The target was a putative restriction endonuclease domain-containing protein from Cyanobacteriota.

Target sequence: MKSVAKIPLPEFLSQPNIEASPAWELINGQAIQKPMPTLFHSRLQRNLVNYINQHTDQFEAVQELRCLVPPYSPVPDVAIINCDRLADEDGPFNGAPDWLIEIRSPDQNTLDLQKKILHCLSNGTQLAWLIDISRQPWR

Starting minibinder: VPKRIRITPIGRPPEKDDEDLTPEERARRRQQRALVALSARAIDALGFDVTVTIYDRNGSIVVIITFNR

Co-folded model of the target and the binder:
């Protein structure tokens, strides 16, 4: 099990089911399916995208966009990208987002999340957030 | 009890003064400042009880806690 070879990015991208719901990511050579979002995850993600897009004209927030950051292919919950870097062609984004936001599912492996985040930061990402939603309000 | 939320940028800019930077380096520093400012407003507006962890390139972590009033 631990000796499974790392999947090269071109091989991963050729696989038919990587754009399932939820999507598959390539992280450090391993194909990892994203967790299904819960209501609070979906709501927080939507609110972040809406707020960010309403409060800047320099950046665009996009949800669930495949990014190609060789040898990885993350699909951040939210990617915030300088508008100057967005082309008019449809498809995955070639590069790391300027700001990525990950909303942690209880089932997600922290190490895999950290690998994704650190790889993006090493490849041009300037800000990365990992958000944990509390189920116990502060009182 | 509401709490103030602080966002501390991770991976502080190089110690160079702005006048010592190339035009490209200055543009990147301006973008970082714009992203940090935007992110602070975004956290303040969330309204959820959340914990935000910010990473630098070396894996250092700053934990920021947001509380829903």
């Amino acid at each position: 099990m631990k000796s499974v070879a790392k999947i090269p990015l071109p091989e991963f991208l050729s696989q038919p089911n990587i754009e399932a719901s939820p999507a598959w990511e390539l992280i450090n050579g391993q194909a990892i399916q994203k967790p299904m979002p819960t209501l609070f995850h979906s709501r927080l993600q939507r609110n972040l995208v809406n707020y960010i897009n309403q409060h800047t004209d320099q950046f665009e927030a996009v949800q669930e966009l495949r990014c190609l950051v060789p040898p990885y292919s993350p699909v951040p919950d939210v990617a915030i990208i300088n508008c100057d870097r967005l082309a008019d062609e449809d498809g995955p984004f070639n590069g790391a987002p300027d700001w990525l936001i990950e909303i942690r599912s209880p089932d997600q492996n922290t190490l895999d999340l950290q690998k994704k985040i650190l790889h993006c930061l090493s490849n041009g990402t300037q800000l990365a957030w990992l958000i944990d939603i509390s189920r116990q309000p502060w009182r | 009890v509401p709490k103030r939320i602080r966002i501390t940028p991770i991976g502080r800019p190089p110690e160079k003064d702005d006048e010592d930077l190339t035009p490209e380096e200055r543009a990147r520093r301006r973008q970082q400042r714009a992203l940090v400012a935007l992110s602070a407003r975004a956290i303040d507006a969330l309204g959820f009880d959340v914990t935000v962890t910010i990473y630098d390139r070396n894996g250092s972590i700053v934990v920021i806690i947001t509380f829903n009033r």

All structures and effects on binding described here were computed, not measured.

## Variant 1

L35->H/L38->Y/Y55->E scored far below the starting design. Binder helix residues L35 and L38 had rested on a largely aromatic target patch including H55, F59 and W99, while Y55, on the binder's second strand, had touched target I117. The variant could not be placed reliably. A polar histidine and a bulky tyrosine may suit that patch poorly, but their effects could not be separated from the new glutamate's.

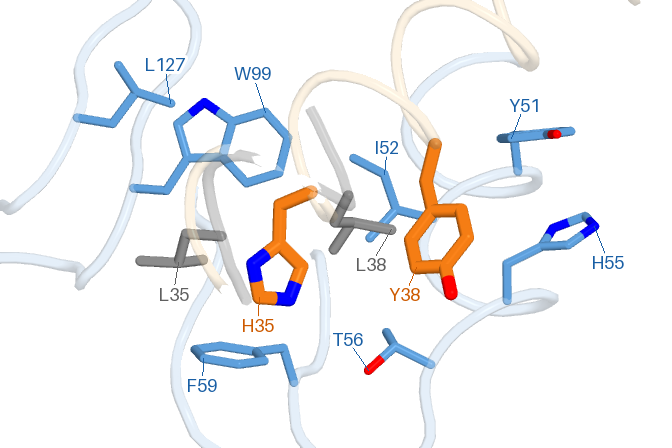
L38->Y and L35->H, with old side chains in gray, new ones in orange and target residues, including H55, F59 and W99, in blue. Dashes in these pictures mark polar contacts in a single prediction; the discussion ignores those that don't recur across predictions.

## Variant 2

L38->I/A45->L ranked worse than the start, which remained the incumbent. Binder L38 had contacted target H55, T56 and W99, and binder A45 had faced target Y51. Isoleucine branches close to the backbone and is less comfortable in a helix, while leucine needs more room than alanine. Either could have mattered, but there was no trustworthy complex to inspect.

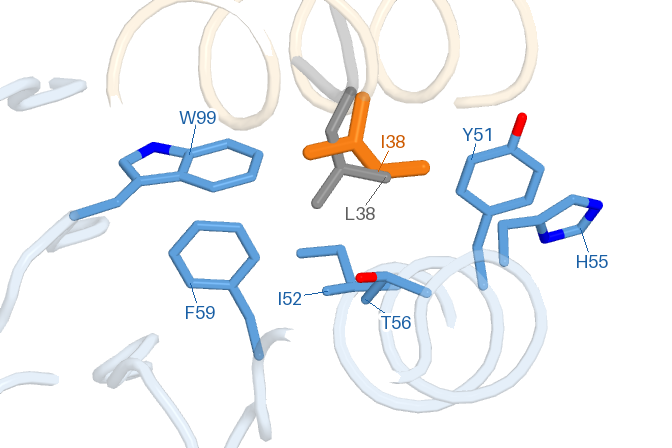
L38->I beside target H55, T56, F59 and W99.

## Variant 3

Predicted affinity was higher with Q32->L, and this variant became the incumbent. Both side chains at this helix position lay against target Q126. Nearby, binder R28 gained contact with Q126 and a hydrogen bond to the backbone of target G124, while binder Q31 and L35 stopped packing against Q126. Leucine's preference for helices and this local rearrangement are plausible sources of the gain.

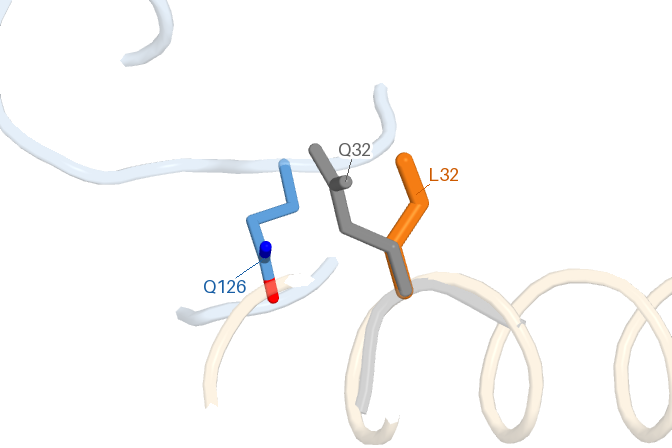
Q32->L next to target Q126.

## Variant 4

The calculation strongly disfavored S39->K/N68->V/R69->L. Binder S39 had been tucked against target W99 and W129. In the binder's tail, N68 had no lasting partner, and R69 touched target W138 near the like charge of target R135. No dependable arrangement emerged. Any relief from removing that repulsion may have been outweighed by putting a long, charged lysine against the tryptophans.

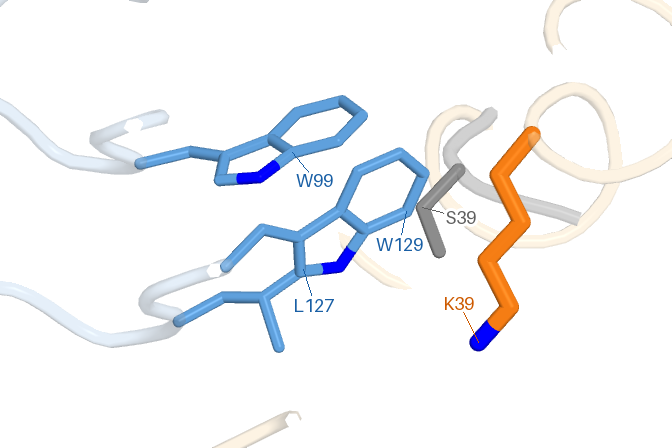
S39->K with target W99, L127 and W129.

## Variant 5

R57->L/F67->A ranked far better, and both edits were carried forward alongside L32. Binder position 57, on the second strand, stayed peripheral: arginine had grazed target L121, and leucine grazed target L118 and L121. On the third strand, F67 had only brushed target W138, whereas A67 formed a backbone hydrogen bond with target D132.

The binder also shifted. The starting design had paired its second strand with the target's backbone, but now the third strand did that job. Binder S39 gained a hydrogen bond to target W129, binder A42 settled against the same ring, and binder S60 bonded to the backbone of target T125. The losses included the bond from binder D49 to target S134. The benefit probably came from this new seating as a whole.

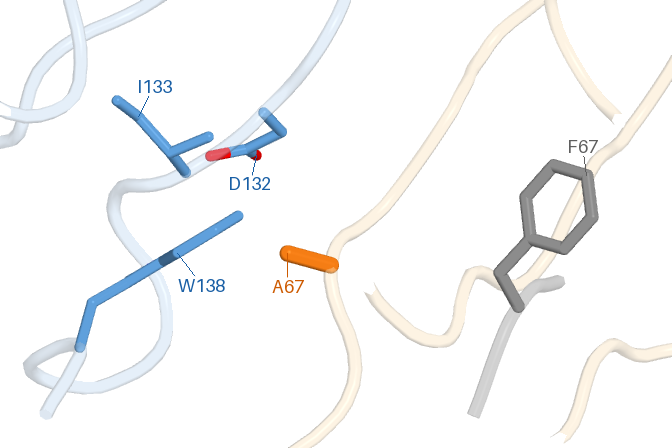
F67->A near target D132, I133 and W138, with the old binder superimposed on the new pose.

## Variant 6

F48->L/I64->T/T66->I scored below the new incumbent. Binder loop residue 48 exchanged target L44 for target W138. On the third strand, T64 kept only a trace of the contact that I64 had made with target L130, and position 66 remained at the fringe of target D132. Binder S60 also lost its bond to target T125. Reduced hydrophobic packing is a reasonable explanation, though no edit was isolated.

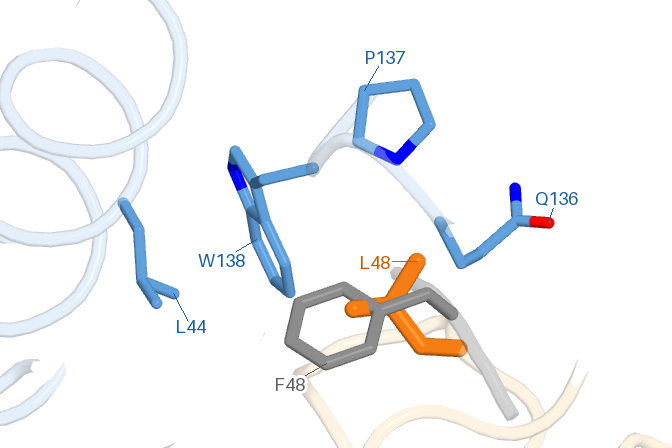
F48->L among target L44, Q136, P137 and W138.

## Variant 7

I7->T/D17->P/A67->F was expected to reduce affinity. Binder positions 7, in the first strand, and 17, in a loop, had no persistent target contact before or after. With phenylalanine restored at 67, the backbone bond to target D132 disappeared. The binder shifted, losing its S39 bond to target W129 and recovering its D49 bond to target S134, which suggested a return toward the earlier seating.

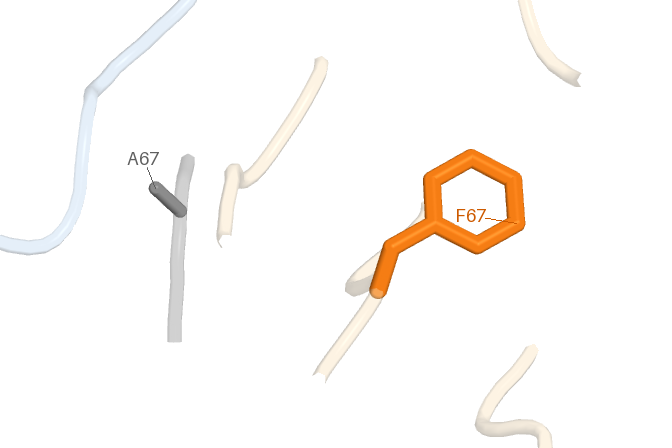
A67->F, with the old binder overlaid on the new pose and no target residue near enough to draw.

## Variant 8

Predicted affinity was much lower for L57->V/A67->F. Binder V57 reached target Q126, replacing leucine's light touch on target L118 and L121, but binder F67 held no stable contact. The pose moved, and the binder's hydrogen bonds from S39 to target W129 and from S60 to target T125 were lost. The valine's new contact apparently did not compensate.

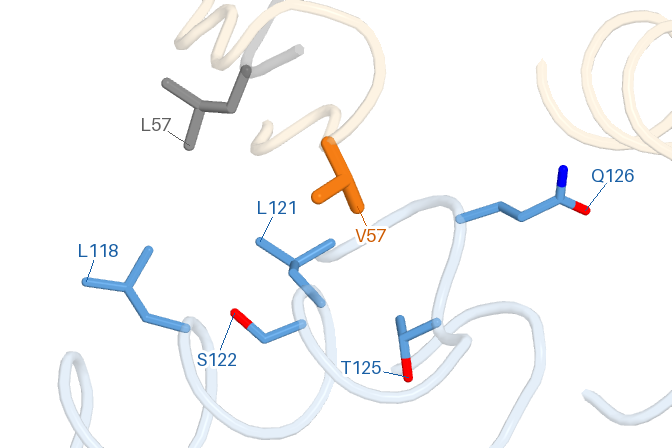
L57->V with target L118, L121, T125 and Q126.

## Variant 9

On its own, A67->F ranked far worse than the incumbent. The backbone bond to target D132 went, and the shifted binder gave up the S39, A42 and S60 interactions acquired in variant 5. This isolated alanine as important in that sequence. Since either residue can make a backbone bond, the side chain probably influenced which seating the binder adopted.

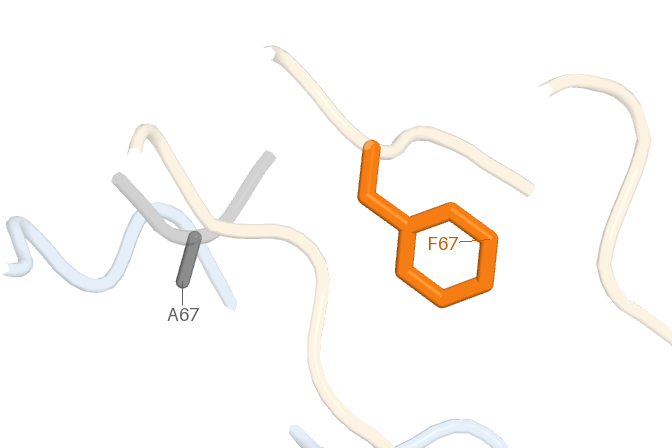
A67->F after laying the old binder onto the new pose, with no target residue in drawing range.

## Variant 10

L35->H/V63->K/R69->M was heavily disfavored by the calculation. Binder L35 had nestled against target F59, D98 and W99, while binder V63 had paired with the backbone of target A128 and L130 and leaned on target W129. Binder R69 had only skimmed target Q136. The variant's placement was uncertain, but polar or charged groups at the formerly hydrophobic positions are the likelier causes.

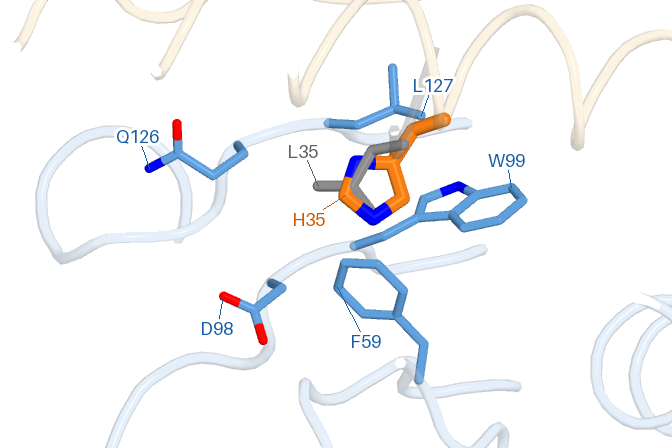
L35->H beside target F59, D98 and W99.

## Variant 11

The single edit V63->R scored below the incumbent. Arginine retained neither valine's backbone pairing nor its packing against target W129. The binder moved, regaining starting contacts such as its V50 against target I131. A compact, strand-favoring hydrophobic residue seems to hold the third strand in place better than a long, charged one.

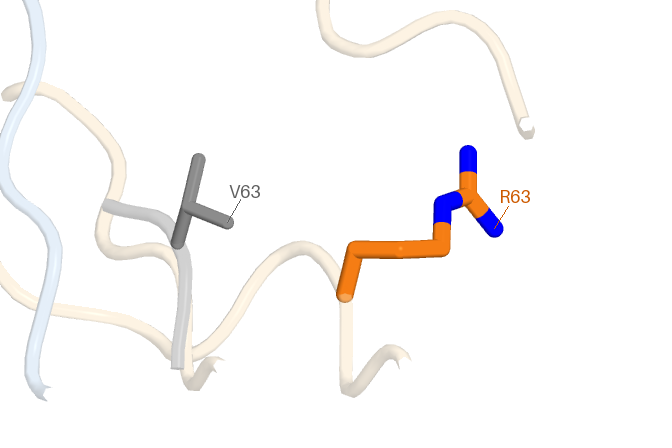
V63->R, with the old binder aligned to the new pose and no target residue close enough to show.

## Variant 12

A45->L was expected to reduce affinity sharply. Both residues touched target Y51, but with leucine the backbone hydrogen bond between binder R41 and that tyrosine was lost. The larger side chain may have disturbed the helix's close approach to the ring. It could also have contributed to the result of variant 2.

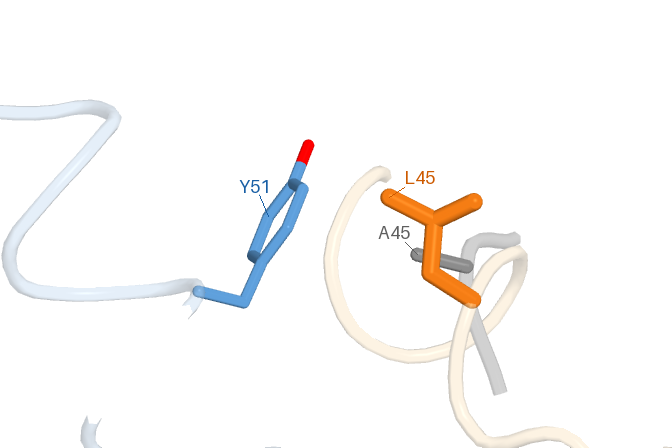
A45->L against target Y51.

## Variant 13

D17->P/A67->F scored far below the incumbent. Binder loop position 17 still had no regular partner, and position 67 lost its bond to target D132. In the shifted complex, binder L46 met target L44 and L48, while binder A42 left target W129. This resembled A67->F alone, with no sign of a rescue by proline.

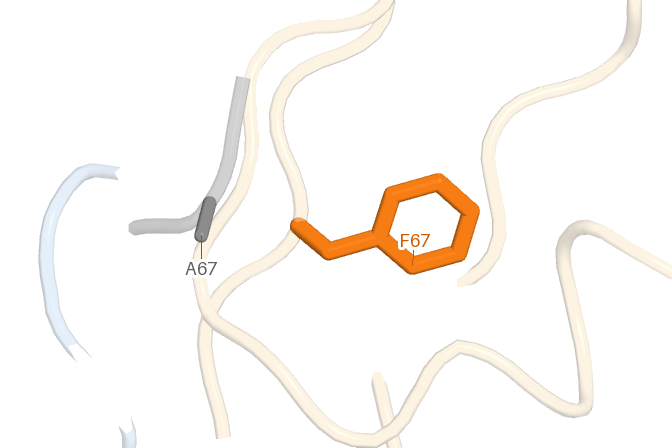
A67->F in an overlay of the old binder on the new pose, with target residues too distant to draw.

## Variant 14

With F48->M/V63->M/R69->E, predicted affinity was lower. Binder M48 kept phenylalanine's contact with target L44 and added target F40, R43 and I133. However, binder M63 lost the strand pairing, binder E69 lost arginine's faint contact with target Q136, and the pose changed. Methionine favors strands less than valine does, so hydrophobicity alone may not suffice at 63, although the other edits cloud that reading.

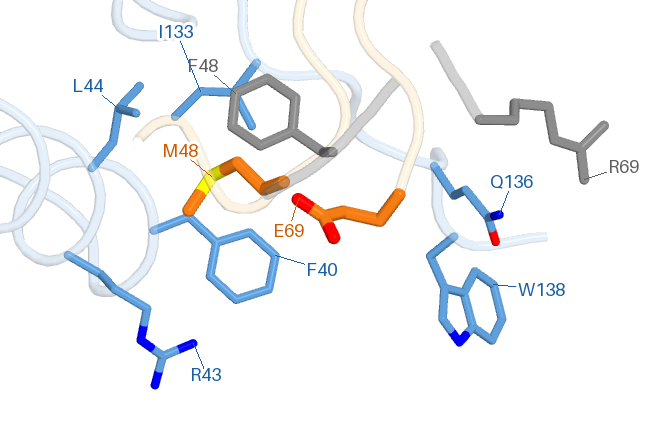
F48->M and R69->E with target F40, R43, L44, I133, Q136 and W138.

## Variant 15

T8->I/I61->G/V63->R ranked worse. Binder position 8, in the first strand, engaged the target in neither form. Binder I61 had paired with the backbone of target Q126 and A128 and rested on target L127, but in the shifted pose both G61 and R63 were disengaged. Glycine removes packing surface and loosens a strand, though V63->R had already been unfavorable without it.

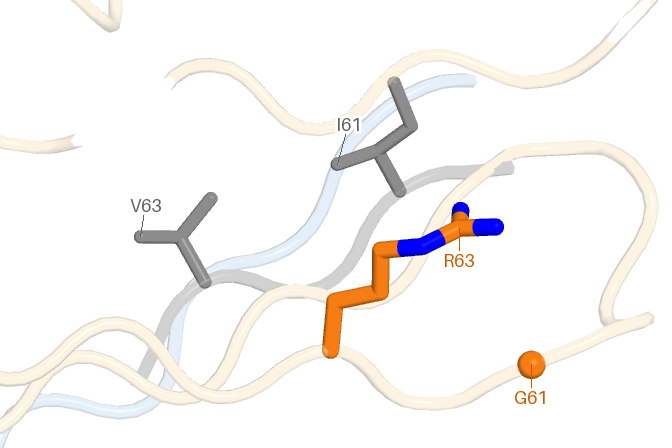
V63->R and I61->G, with the old binder placed on the new pose and no target residue near enough to include.

## Variant 16

The calculation disfavored I7->T/A67->F. Binder residue 7 again made no sustained contact, and F67 lacked alanine's bond to target D132. The binder shifted, bringing its D49 and V50 back to target S134 and I131, respectively. The penalty was smaller than for A67->F alone, a difference the contacts did not explain.

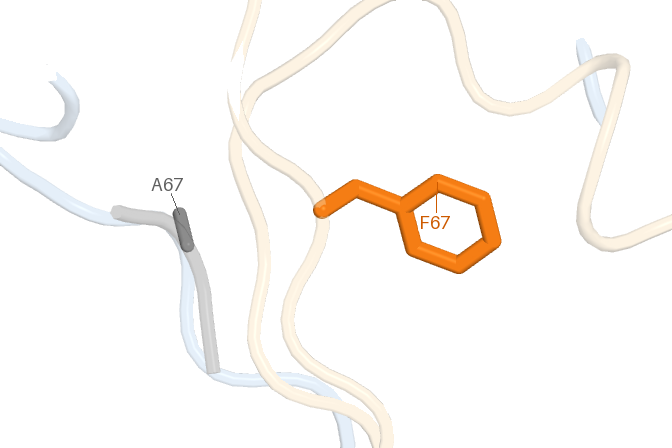
A67->F, with the old binder fitted onto the new pose and no target residue within drawing distance.

## Variant 17

D44->E/A67->F ranked far worse than the incumbent. The helix edit lengthened an acidic side chain that had no consistent target partner either way. Binder position 67 let go of target D132, and the accompanying shift again cost the binder its S39 and S60 hydrogen bonds, much as with A67->F alone.

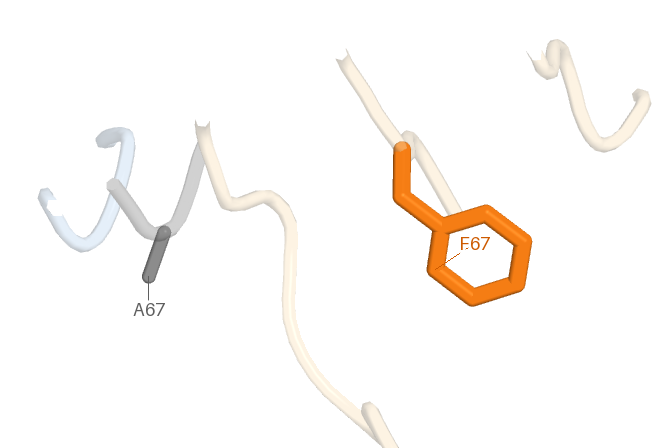
A67->F with the old binder superposed on the new pose, where no target residue lies close enough to appear.

## Variant 18

Predicted affinity was far lower for R28->K/S39->R/I43->K. Along the binder's helix, R28 had hydrogen-bonded to target G124 and Q126, S39 had fitted against target W99 and W129, and I43 had also lain on W129. The model gave no reliable placement. As in variant 4, long cationic side chains may have crowded the tryptophans, though losing R28 could have contributed too.

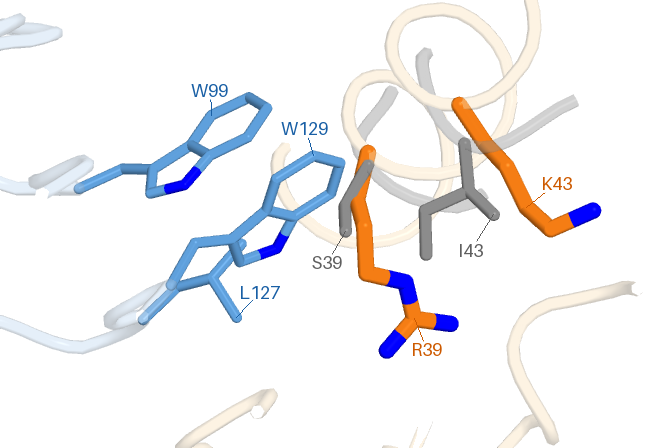
S39->R and I43->K facing target W99, L127 and W129.

## Variant 19

D44->E/L57->V/A67->F scored above the incumbent and replaced it. This time the binder held its pose, and F67, although it lacked the bond to target D132, packed among target F40, I131, I133 and P137. That hydrophobic cluster suits an aromatic ring and may have outweighed the lost contacts of binder F48 with target L44 and binder I64 with target L130.

Neither E44 nor V57 of the binder made a lasting target contact, and each had ranked far worse when paired separately with F67. The contacts did not reveal why the pose survived only with both.

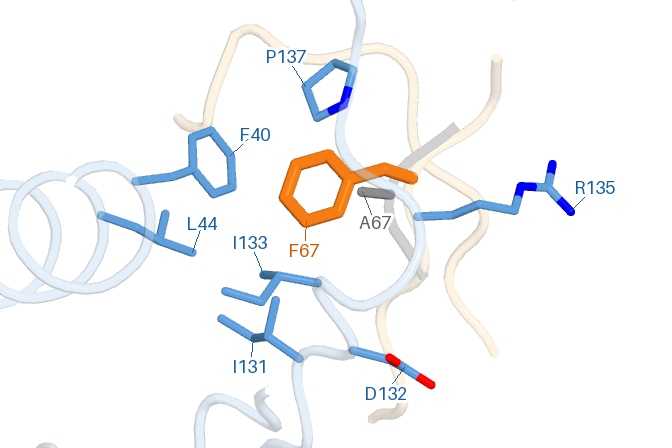
A67->F among target F40, I131, D132, I133 and P137.

## What the predictions favor

The best design was variant 19, which ranked far better than the start. Its net edits were Q32->L/D44->E/R57->V, since position 67 had returned to phenylalanine.

Final sequence: VPKRIRITPIGRPPEKDDEDLTPEERARRRQLRALVALSARAIEALGFDVTVTIYDVNGSIVVIITFNR

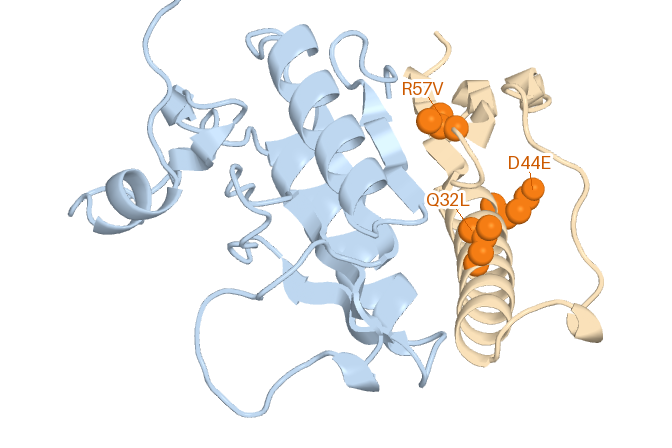
The whole final complex, with the target in pale blue, the binder in pale orange and side chains that differ from the start as orange spheres.

The predictions favor a binder helix that fits closely against the target's aromatic residues. Binder leucines 35 and 38 cover the patch around target F59 and W99, while the small binder residues S39, A42 and A45 lie against target W129 or Y51, with binder I43 adding hydrophobic cover on W129. Leucine is preferred to glutamine at binder position 32, beside target Q126, and binder Q31 supplies hydrogen bonds to target N82, D98 and Q126.

They also favor pairing the binder's third strand with the target backbone from Q126 to D132. The branched hydrophobic residues I61, V63 and I65 carry that pairing, and binder S60 bonds to target T125. At binder position 67, alanine supported this arrangement, whereas phenylalanine was favored only together with E44 and V57, when it reached the cluster around target F40.

The clearest things to avoid in the binder are leucine at 45, arginine at 63 and an unaccompanied A67->F, each disfavored as a single edit. Histidine at 35, long charged residues at 39 or 43 and glycine at 61 also look risky, but were tested only in combinations. Most disfavored variants that could be placed had gained some contacts while shifting, so a new contact is best judged by whether the modelled helix packing and strand pairing survive with it.